# Editing an antibody Fv against YtxJ

The target was the bacillithiol system redox-active protein YtxJ from a Hydrogenedentes bacterium, possibly a single domain of it.

Target sequence: MEELTTPEAAEAFLVRHGDAPVLVFKHSTRCPISAAALRRTEAWLAAKGDDAPPAARVNVVECRAVSNYLSERLGVSHASPQAFLCRSGRPFWHASHGAITGEALDGVETRGIPE

Starting Fv: VH: QVQLQQSDAELVKPGASVKISCKASGYTFTGFGMHWAKQKPEQGLEWIGYISPKKGTTKYNEKFKGKATLTADKSSSTAYMQLNSLTSEDSAVYFCKRNFFSHWGQGTTLTVSS VL: DIQMTQSPASLSVSVGETVTITCRASENIAGILAWYQQKQGKSPQLLVYAADSLEDGVPSRFSGSGSGTQYSLKINSLQSEDFGSYYCQHFKKKYITFGGGTRLEIK

Predicted structure:
């Protein structure tokens, strides 16, 4: 999972993959709830293998400028942990805390890929 | 709802080949990879290999290279595993499994008997 | 490749007892570990993933724990429907590694 440490890196990541889905994870380091949600997300990515979307993480305490940028840029109020699935720089799914699950991520992929 | 429907049980003679099918429904077949596993009676699960239906790429457990061949047919949303040169050691239940946790086929029992 | 060592291989217990099954990885797997239950003649069913995340519909008497190379599945107050086989599983890009399994039998 790529680490985003500047707003410029976050913007570049959001647009770099065009219309292909990307995952962005807002992580609170040393928070057990965030660590558990991150593990659930990483388990889902590992299980997807070659089919996994590109994924990036921001450590929200250490990189507050990036966290604030993402809240404004994506139009979603801050939470940590918080996960987004985005395409063309726009979120089409997000969740926070206990709602960040492999089931939720798999459900979006199962239902939301009509092409 | 995601469903993986496997072909019926097979009874075959040593030296023969068999092709087990796994028909997928309820999701975009090319969006997820497919794993195969072997389970001998009263024994554990053993991973055979992986196929990406989108790319056609495969990866095999070294133990099964030359024994198993994985293919996928996008038009029928069906994954296949061919097992060659069968011996009694190949008698087992074989499962297909989509590359996220909860989606397994029902299993196909293969009996190799002289 | 990563090796998964599961113990015990079998266990005889009574309804109402607490059971712990362990799985050791040959290297750090960072909590990328699942637990499955398999009833005789059926396909495996997911209980826990990401070491400690309970799958929807799984009773709360099941719990997973662990980190690094050491992982456990705990069943509190065993019920009659809990007898069967249990497997740990690690997965990495394009491959799966299973533990050897634990057969849980009624005493």
């Amino acid at each position: 999972m790529e680490e985003l440490t500047t707003p410029e890196a976050a913007e570049a990541f959001l647009v770099r993959h065009g219309d292909a889905p990307v995952l962005v994870f807002k992580h609170s380091t040393r928070c057990p709830i965030s660590a558990a949600a991150l593990r659930r997300t990483e388990a889902w990515l590992a299980a997807k293998g070659d089919d996994a979307p590109p994924a990036a993480r921001v450590n929200v305490v250490e990189c507050r400028a990036v966290s604030n940028y993402l809240s404004e840029r994506l139009g979603v109020s801050h939470a940590s942990p918080q996960a987004f699935l985005c395409r063309s720089g726009r979120p089409f799914w997000h969740a926070s805390h206990g709602a960040i699950t492999g089931e939720a991520l798999d459900g979006v992929e199962t239902r939301g890929i009509p092409e | 709802q995601v469903q993986l429907q496997q072909s019926d049980a097979e009874l075959v003679k040593p030296g023969a080949s068999v092709k087990i099918s796994c028909k997928a429904s309820g999701y975009t077949f090319t969006g997820f990879g497919m794993h195969w596993a072997k389970q001998k009676p009263e024994q554990g699960l053993e991973w055979i290999g992986y196929i990406s239906p989108k790319k056609g790429t495969t990866k095999y457990n070294e133990k099964f290279k030359g024994k198993a061949t994985l293919t996928a047919d996008k038009s029928s949303s069906t994954a296949y595993m061919q097992l060659n040169s069968l011996t009694s050691e190949d008698s087992a239940v074989y499962f297909c499994k989509r590359n996220f946790f909860s989606h397994w086929g029902q299993g196909t029992t293969l009996t190799v008997s002289s | 490749d990563i090796q998964m060592t599961q113990s015990p291989a079998s266990l005889s217990v009574s309804v109402g007892e607490t059971v712990t099954i362990t799985c050791r990885a040959s290297e750090n797997i960072a909590g990328i570990l699942a637990w499955y239950q398999q009833k005789q003649g059926k396909s495996p069913q997911l209980l826990v993933y990401a070491a400690d995340s309970l799958e929807d519909g799984v009773p709360s008497r099941f719990s997973g724990s662990g980190s690094g190379t050491q992982y456990s599945l705990k069943i509190n107050s065993l019920q009659s429907e809990d007898f069967g086989s249990y497997y740990c599983q690690h997965f990495k890009k394009k491959y799966i590694t299973f533990g050897g399994g634990t057969r849980l039998e009624i005493k």

H: and L: mark the antibody's heavy and light chains, and unprefixed residues belong to the target. Numbering runs sequentially along each chain. All structures and binding outcomes here were computed, and none was measured.

The site comprised a helical stretch from Arg39 to Lys48, the following loop with its acidic Asp50 and Asp51, and another helical stretch from Gly102 to Thr110. Each variant was made from, and compared with, the best design up to that point, called the parent sequence.

## 1. Variant at L:Lys94

Isoleucine in place of L:Lys94 was predicted to bind far more weakly. This CDR-L3 lysine had rested against Asp50 and formed a salt bridge with it. The variant could not be placed reliably on the target, plausibly because a branched hydrocarbon offers an exposed carboxylate no partner.

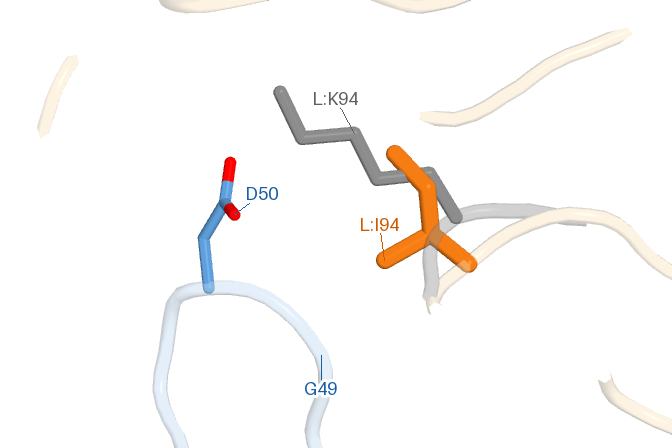
Isoleucine in place of L:Lys94 near Gly49 and Asp50, with the old side chain gray, the new one orange and target residues blue. In every panel, a dashed line is a polar contact in that particular model; a bond that most other predictions lack is treated as absent in the text.

## 2. Variant at L:Tyr49

Tryptophan in place of L:Tyr49 was computed to be strongly unfavorable. The framework tyrosine had lain against Arg40 and Gly102, hydrogen-bonding to the Gly102 backbone. No dependable binding geometry emerged for the variant. Tryptophan is larger and lacks the hydroxyl, so aromatic character alone was apparently insufficient.

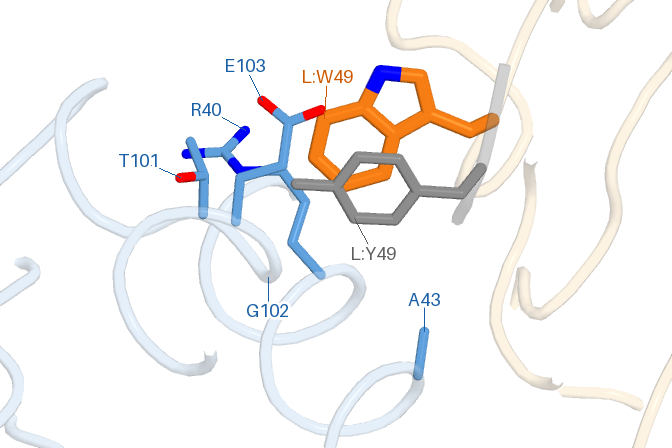
Tryptophan in place of L:Tyr49, with Arg40, Gly102 and Glu103.

## 3. Variant at H:Phe32, H:Gly33 and L:Tyr49

With asparagine in place of H:Phe32, glutamate in place of H:Gly33 and asparagine in place of L:Tyr49, the Fv was expected to be a much weaker binder. Its placement was uncertain. The edits removed the rings that had met Glu109 and Arg40, and put an acid where the glycine backbone had bonded to Asp51. Any of these could have contributed.

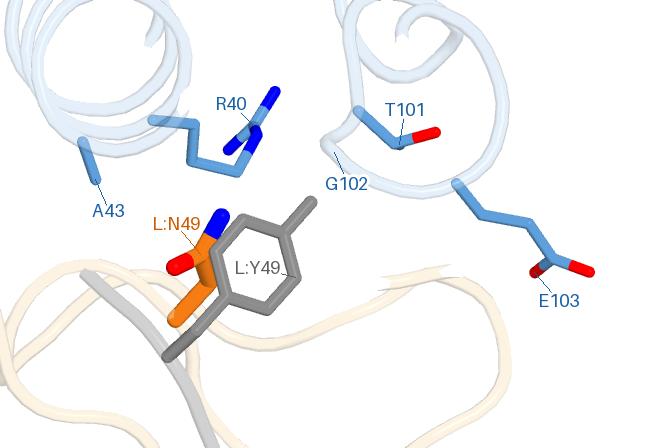
Asparagine in place of L:Tyr49, with Arg40, Gly102 and Glu103.

## 4. Variant at H:Phe100

Alanine in place of H:Phe100 was predicted to bind more tightly. The CDR-H3 phenylalanine had touched Trp44, Ala47, Gly102 and Asp106, whereas alanine kept only Ala47. However, neighboring H:Phe101 now reached Trp44, and H:Lys55 settled against Asp50, although hydrogen bonds to Asp51 and the Lys48 backbone were lost. Removing the ring may have let the loop seat more comfortably. This variant became the parent sequence.

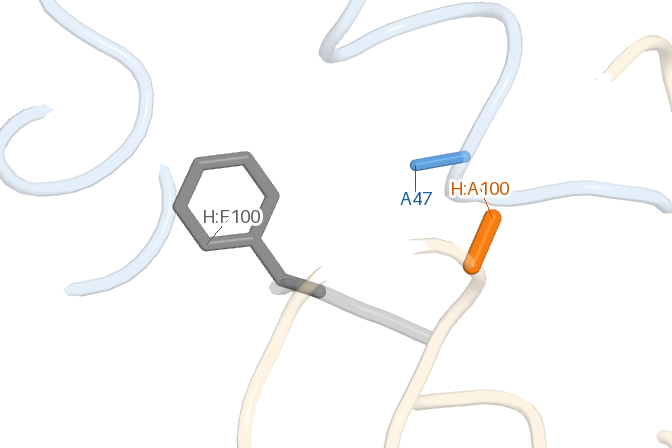
Alanine in place of H:Phe100 beside Ala47, with the old binder laid onto the new pose.

## 5. Variant at H:Lys54 and H:Asn99

Arginine in place of H:Lys54, together with aspartate in place of H:Asn99, was predicted to bind worse. The arginine turned a marginal contact with Asp51 into a salt bridge. The aspartate, replacing a residue that had leaned on Ala47, paired with Lys48 but also sat near the like-charged Asp106. H:Phe101 lost Trp44 as well. Repulsion and poorer packing may have outweighed the new charge pairs.

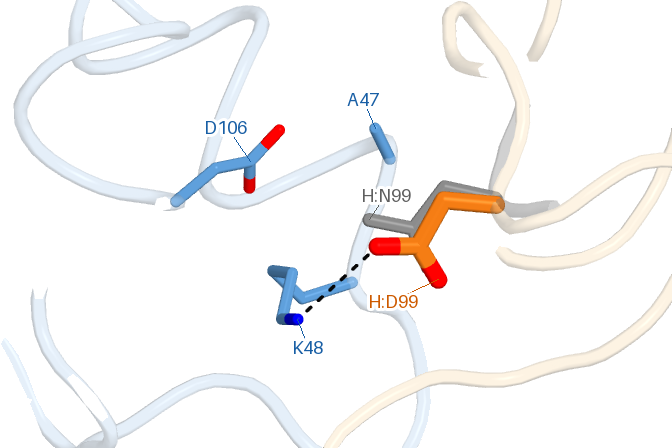
Aspartate in place of H:Asn99, with Ala47, Lys48 and Asp106.

## 6. Variant at H:Asn99 and L:Ala50

Glutamine in place of H:Asn99 and serine in place of L:Ala50 were together computed to be highly unfavorable. The asparagine had contacted Ala47, while the alanine had nestled against Arg39 and Arg40, its backbone bonding to Arg39. No reliable complex was obtained. A longer amide or an added hydroxyl can disturb a close fit, but the effects were not separated.

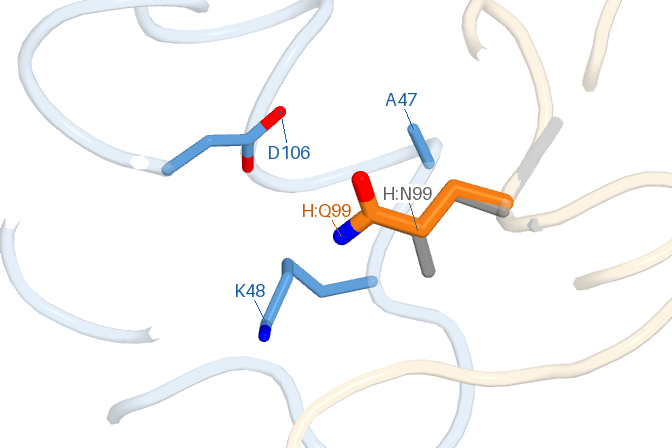
Glutamine in place of H:Asn99, laid onto the earlier design's pose, with Ala47, Lys48 and Asp106.

## 7. Variant at H:Phe32, H:Lys55 and L:Gly31

Aspartate in place of H:Phe32, asparagine in place of H:Lys55 and arginine in place of L:Gly31 gave an Fv predicted to bind far worse. Its geometry remained unresolved. In the parent sequence, the phenylalanine had covered Asp106 and Glu109, the lysine had engaged Asp50, and the glycine had grazed Arg39. The edits thus risked setting acid against acid and base against base, while removing a positive charge near Asp50.

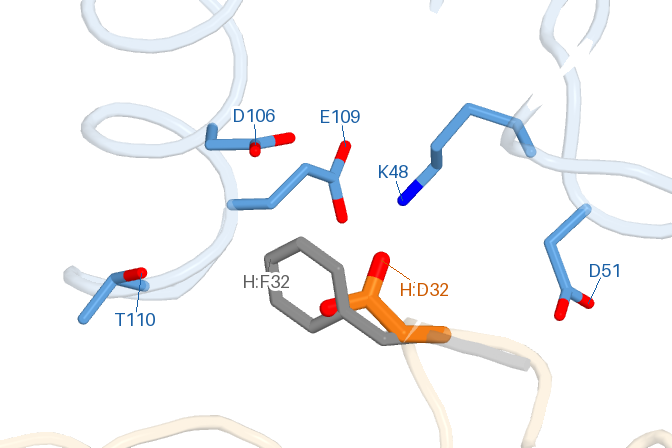
Aspartate in place of H:Phe32, laid onto the earlier design's pose, with Lys48, Asp106 and Glu109.

## 8. Variant at L:Ile32 and L:Glu55

Leucine in place of L:Ile32, with alanine in place of L:Glu55, was expected to make a stronger binder. Packing at L:32 shifted from Glu42 and Ala43 to Ala43 and Ala46, a more nonpolar patch suited to leucine. The alanine removed a negative charge close to Glu103 and hardly touched that residue. H:Gly33 also regained its bond to Asp51, though L:Ala50 lost its hold on Arg39. Better packing, less repulsion or both could explain the gain, and both edits were carried forward.

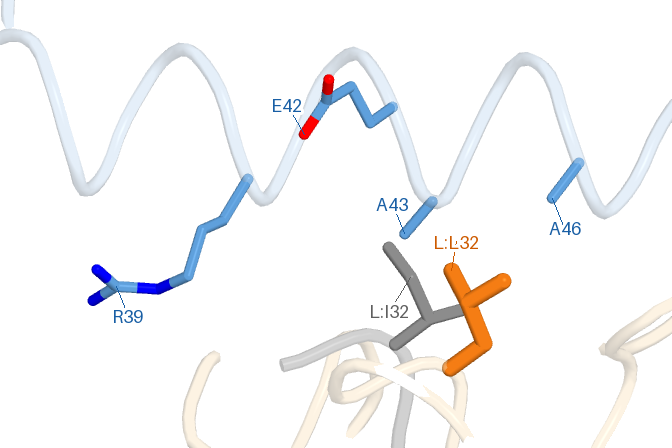
Leucine in place of L:Ile32, with Glu42, Ala43 and Ala46.

## 9. Variant at H:Lys55, H:Arg98 and H:Ala100

Glycine in place of H:Lys55, lysine in place of H:Arg98 and glycine in place of H:Ala100 were predicted to make the Fv bind much more weakly. The grip of H:55 on Asp50 disappeared. The arginine's bonds to Asp106 and Thr110 gave way to a lysine near the like-charged Lys48. At H:100, both packing and a backbone hydrogen bond with Ala47 faded. With so much lost together, no single edit could be blamed.

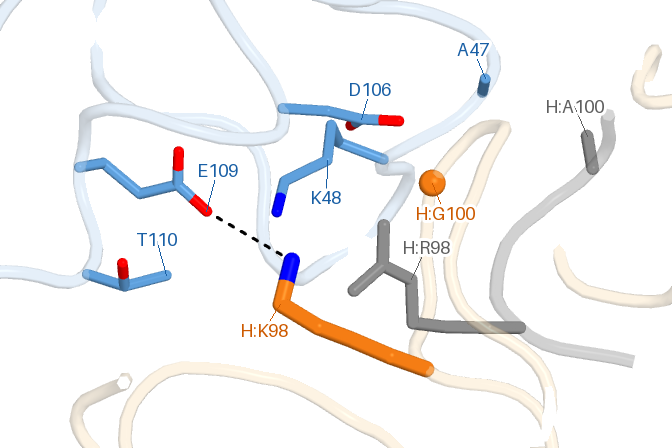
Lysine in place of H:Arg98 and glycine in place of H:Ala100, with Ala47, Lys48, Asp106 and Thr110.

## 10. Variant at H:Gly26, H:Gly33 and L:Asp56

The combination of tyrosine in place of H:Gly26, phenylalanine in place of H:Gly33 and asparagine in place of L:Asp56 was computed to be unfavorable. H:26 remained peripheral, and the asparagine kept the contacts with Glu103 without the like charge. The phenylalanine exchanged a backbone bond to Asp51 for packing against Lys48, Gly49 and Asp51. Meanwhile H:Tyr50, H:Lys55 and H:Thr57 lost contacts with Asp50, suggesting that the ring crowded this polar loop.

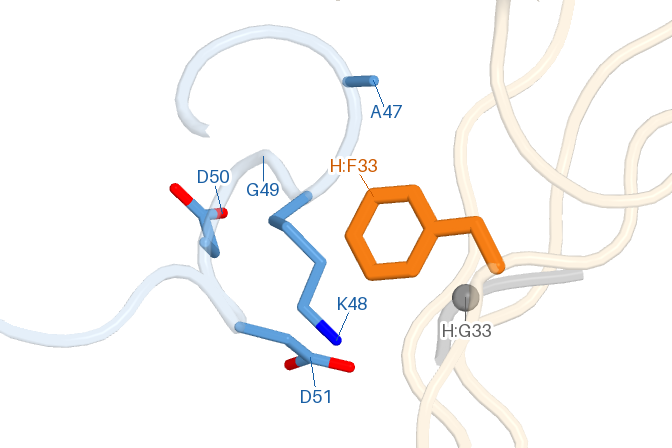
Phenylalanine in place of H:Gly33, with Lys48, Gly49, Asp50 and Asp51.

## 11. Variant at H:Ser102

Lysine in place of H:Ser102 was predicted to bind about as well as the parent sequence. The serine had only brushed Asp106, while the lysine formed a salt bridge with Glu103. However, H:Asn99 and H:Ala100 lost contacts with Ala47, which may have offset the new pairing. The edit was not kept.

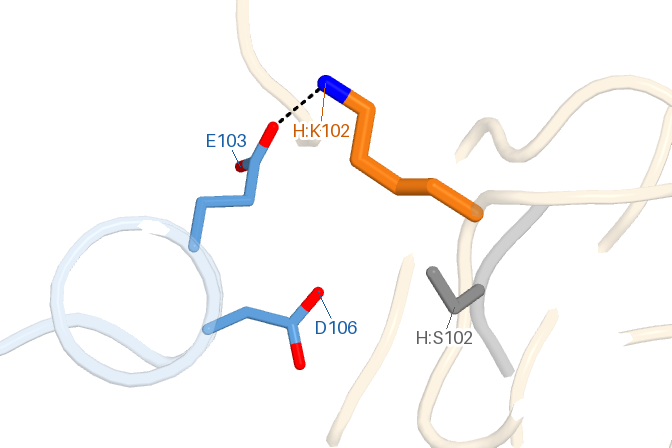
Lysine in place of H:Ser102, with Glu103 and Asp106.

## 12. Variant at H:Gly31, L:Tyr49 and L:Lys94

Aspartate in place of H:Gly31, isoleucine in place of L:Tyr49 and arginine in place of L:Lys94 yielded what was expected to be a far weaker binder. The aspartate kept the backbone bond to Lys48 and added a bond to Thr110, and the arginine preserved the Asp50 salt bridge. Isoleucine, however, retained none of the tyrosine's contacts with Arg40, Gly102 and Glu103. Given the earlier tryptophan result, losing the tyrosine was the likeliest cause.

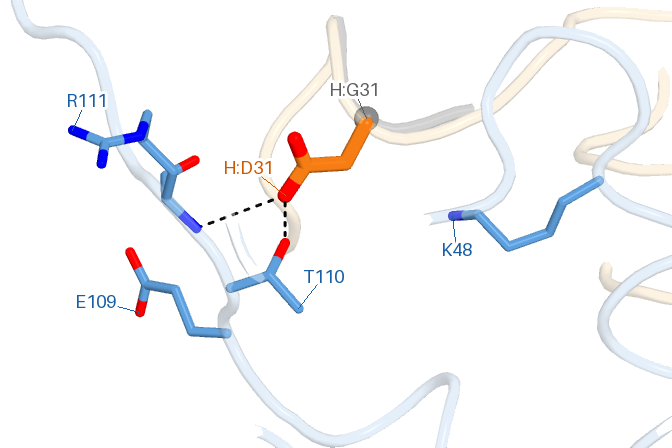
Aspartate in place of H:Gly31, with Lys48, Glu109 and Thr110.

## 13. Variant at L:Asp56

Glutamate in place of L:Asp56 was computed to be roughly neutral. Both acids touched Glu103 and bonded to it through their backbone, and both brought a like charge close to it. Lengthening the side chain apparently changed little, and the parent sequence stood.

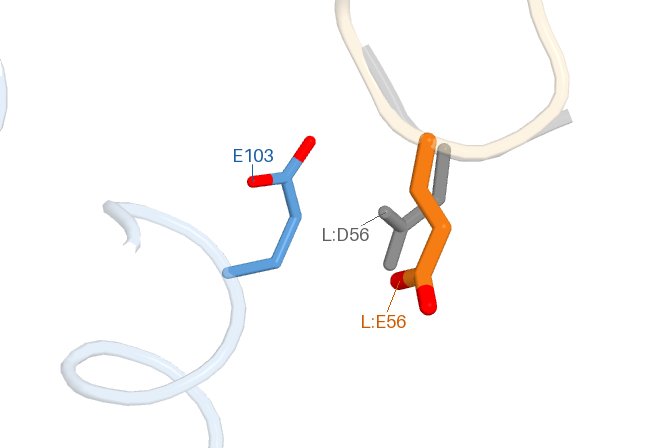
Glutamate in place of L:Asp56 beside Glu103.

## 14. Variant at H:Gly31, H:Lys54 and L:Ile96

With asparagine in place of H:Gly31, arginine in place of H:Lys54 and tryptophan in place of L:Ile96, the Fv was predicted to bind better. The asparagine retained the backbone bond to Lys48 and added a hydrogen bond to the Glu109 backbone, a natural role for a neutral amide. The arginine only skimmed Asp50 and Asp51, and neither residue at L:96 held a steady target contact.

Elsewhere, H:Asn99 gained bonds to Lys48, while H:Arg98 lost its salt bridge with Asp106. The contacts did not establish which edit helped, and all three entered the parent sequence.

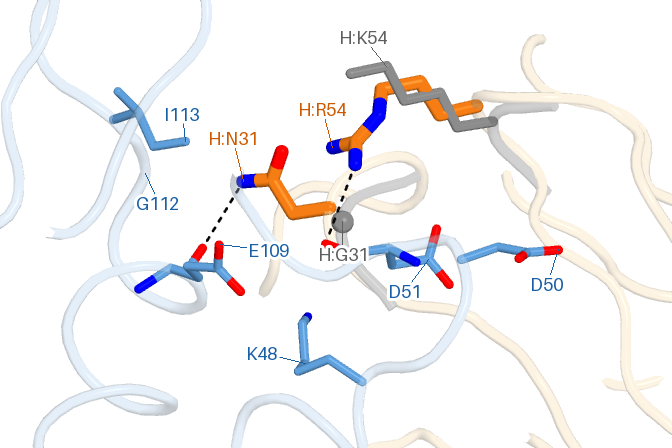
Asparagine in place of H:Gly31 and arginine in place of H:Lys54, with Lys48, Asp50, Asp51 and Glu109.

## 15. Variant at L:Ser53

Leucine in place of L:Ser53 was predicted to bind much worse. Either residue lay against Arg40, but with leucine present, L:Tyr49 lost its own contact there. H:Phe101 also left Ala43, and H:Asn99 lost a bond to Lys48. The bulkier side chain may have displaced the tyrosine and shifted the wider interface.

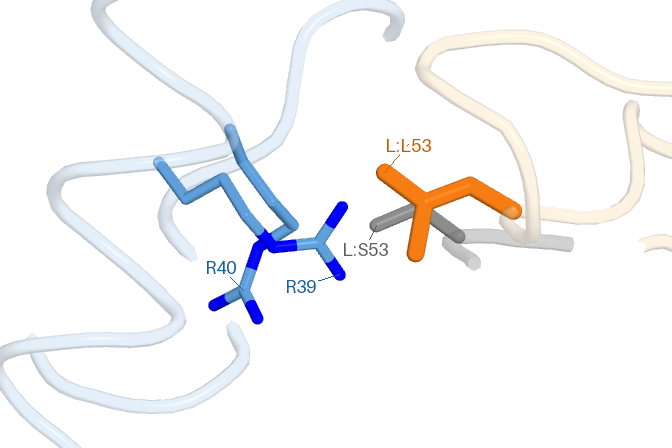
Leucine in place of L:Ser53, with Arg39 and Arg40.

## 16. Variant at H:Arg98, L:Leu32 and L:Ala50

Isoleucine in place of H:Arg98, lysine in place of L:Leu32 and valine in place of L:Ala50 were computed to be very unfavorable as a set. H:98 lost its bond to Thr110, and L:32 kept Ala46 but gave up Ala43, which the valine now touched. H:Ala100 slipped from Ala47 and Lys48 toward Asp106. The lost bond, a charge on the alanine patch and added bulk at L:50 were all plausible contributors.

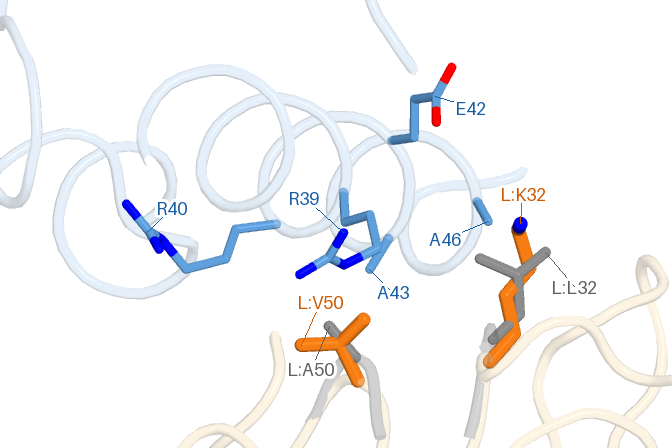
Lysine in place of L:Leu32 and valine in place of L:Ala50, with Arg39, Arg40, Ala43 and Ala46.

## 17. Variant at H:Asn31

Tryptophan in place of H:Asn31 was expected to be neither a stronger nor a weaker binder. The backbone bond to Lys48 persisted, while the bond to Glu109 was traded for packing against Pro21, Pro53 and Thr110. H:Thr28 gained bonds to Thr110, but H:Tyr27 and H:Phe32 lost their contacts in that area. Gains and losses seemed to cancel, and asparagine stayed.

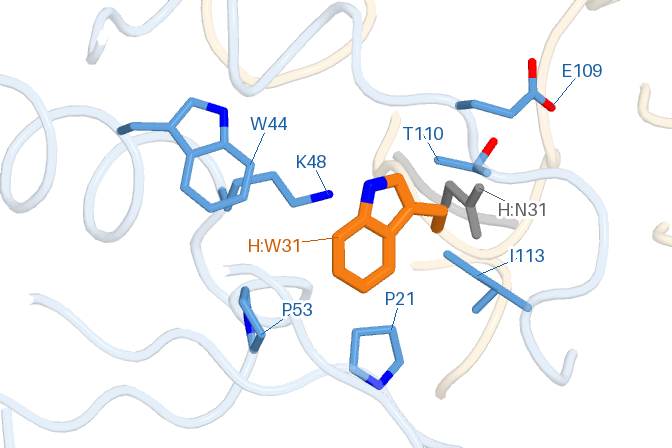
Tryptophan in place of H:Asn31, with Pro21, Lys48, Pro53, Glu109 and Thr110.

## What the target wants from a binder

The best design was variant 14, which had a confidently modelled interface and was predicted to bind far more tightly than the starting Fv. It carried H:Asn31, H:Arg54, H:Ala100, L:Leu32, L:Ala55 and L:Trp96.

Final Fv: VH: QVQLQQSDAELVKPGASVKISCKASGYTFTNFGMHWAKQKPEQGLEWIGYISPRKGTTKYNEKFKGKATLTADKSSSTAYMQLNSLTSEDSAVYFCKRNAFSHWGQGTTLTVSS VL: DIQMTQSPASLSVSVGETVTITCRASENIAGLLAWYQQKQGKSPQLLVYAADSLADGVPSRFSGSGSGTQYSLKINSLQSEDFGSYYCQHFKKKYWTFGGGTRLEIK

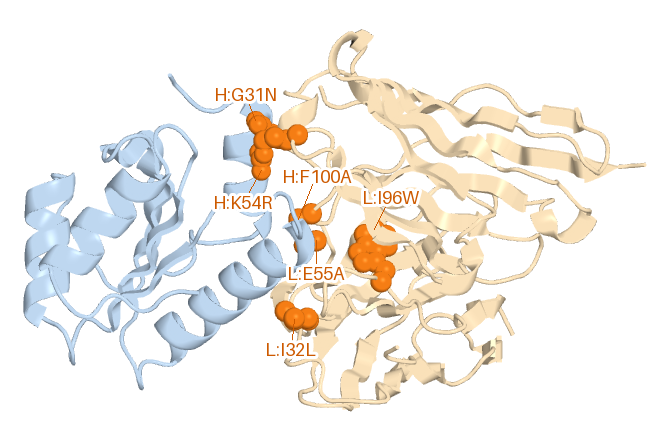
The final complex, with the target pale blue, the binder pale orange and side chains that differ from the start as orange spheres.

Along Ala43, Trp44, Ala46 and Ala47, the predictions favored nonpolar packing from L:Leu32, L:Phe91 and H:Phe101, with alanine preferred over phenylalanine at H:100. Near Arg40, Gly102 and Glu103, they favored tyrosine at L:49 and a small neighbor at L:53. Removing the acid at L:55 also accompanied a predicted gain.

Around Lys48, Asp50 and Asp51, the favored design offered a positive charge at L:94, room at H:Gly33, and hydrogen bonds from H:Tyr50, H:Ser52, H:Lys55, H:Thr57 and H:Asn99. Glu109 and Thr110 were met by the rings of H:Tyr27 and H:Phe32 and by bonds from H:Arg98 and H:Asn31, although H:31 also tolerated tryptophan.

The predictions argued most clearly against replacing L:Tyr49, putting a hydrophobic residue at L:94 or adding bulk at L:53. Evidence from combined edits also cautioned against enlarging H:Gly33, replacing H:Arg98 or H:Asn99, and placing acids near Asp106. New salt bridges brought no predicted gain in the variants that also lost packing on the central helix.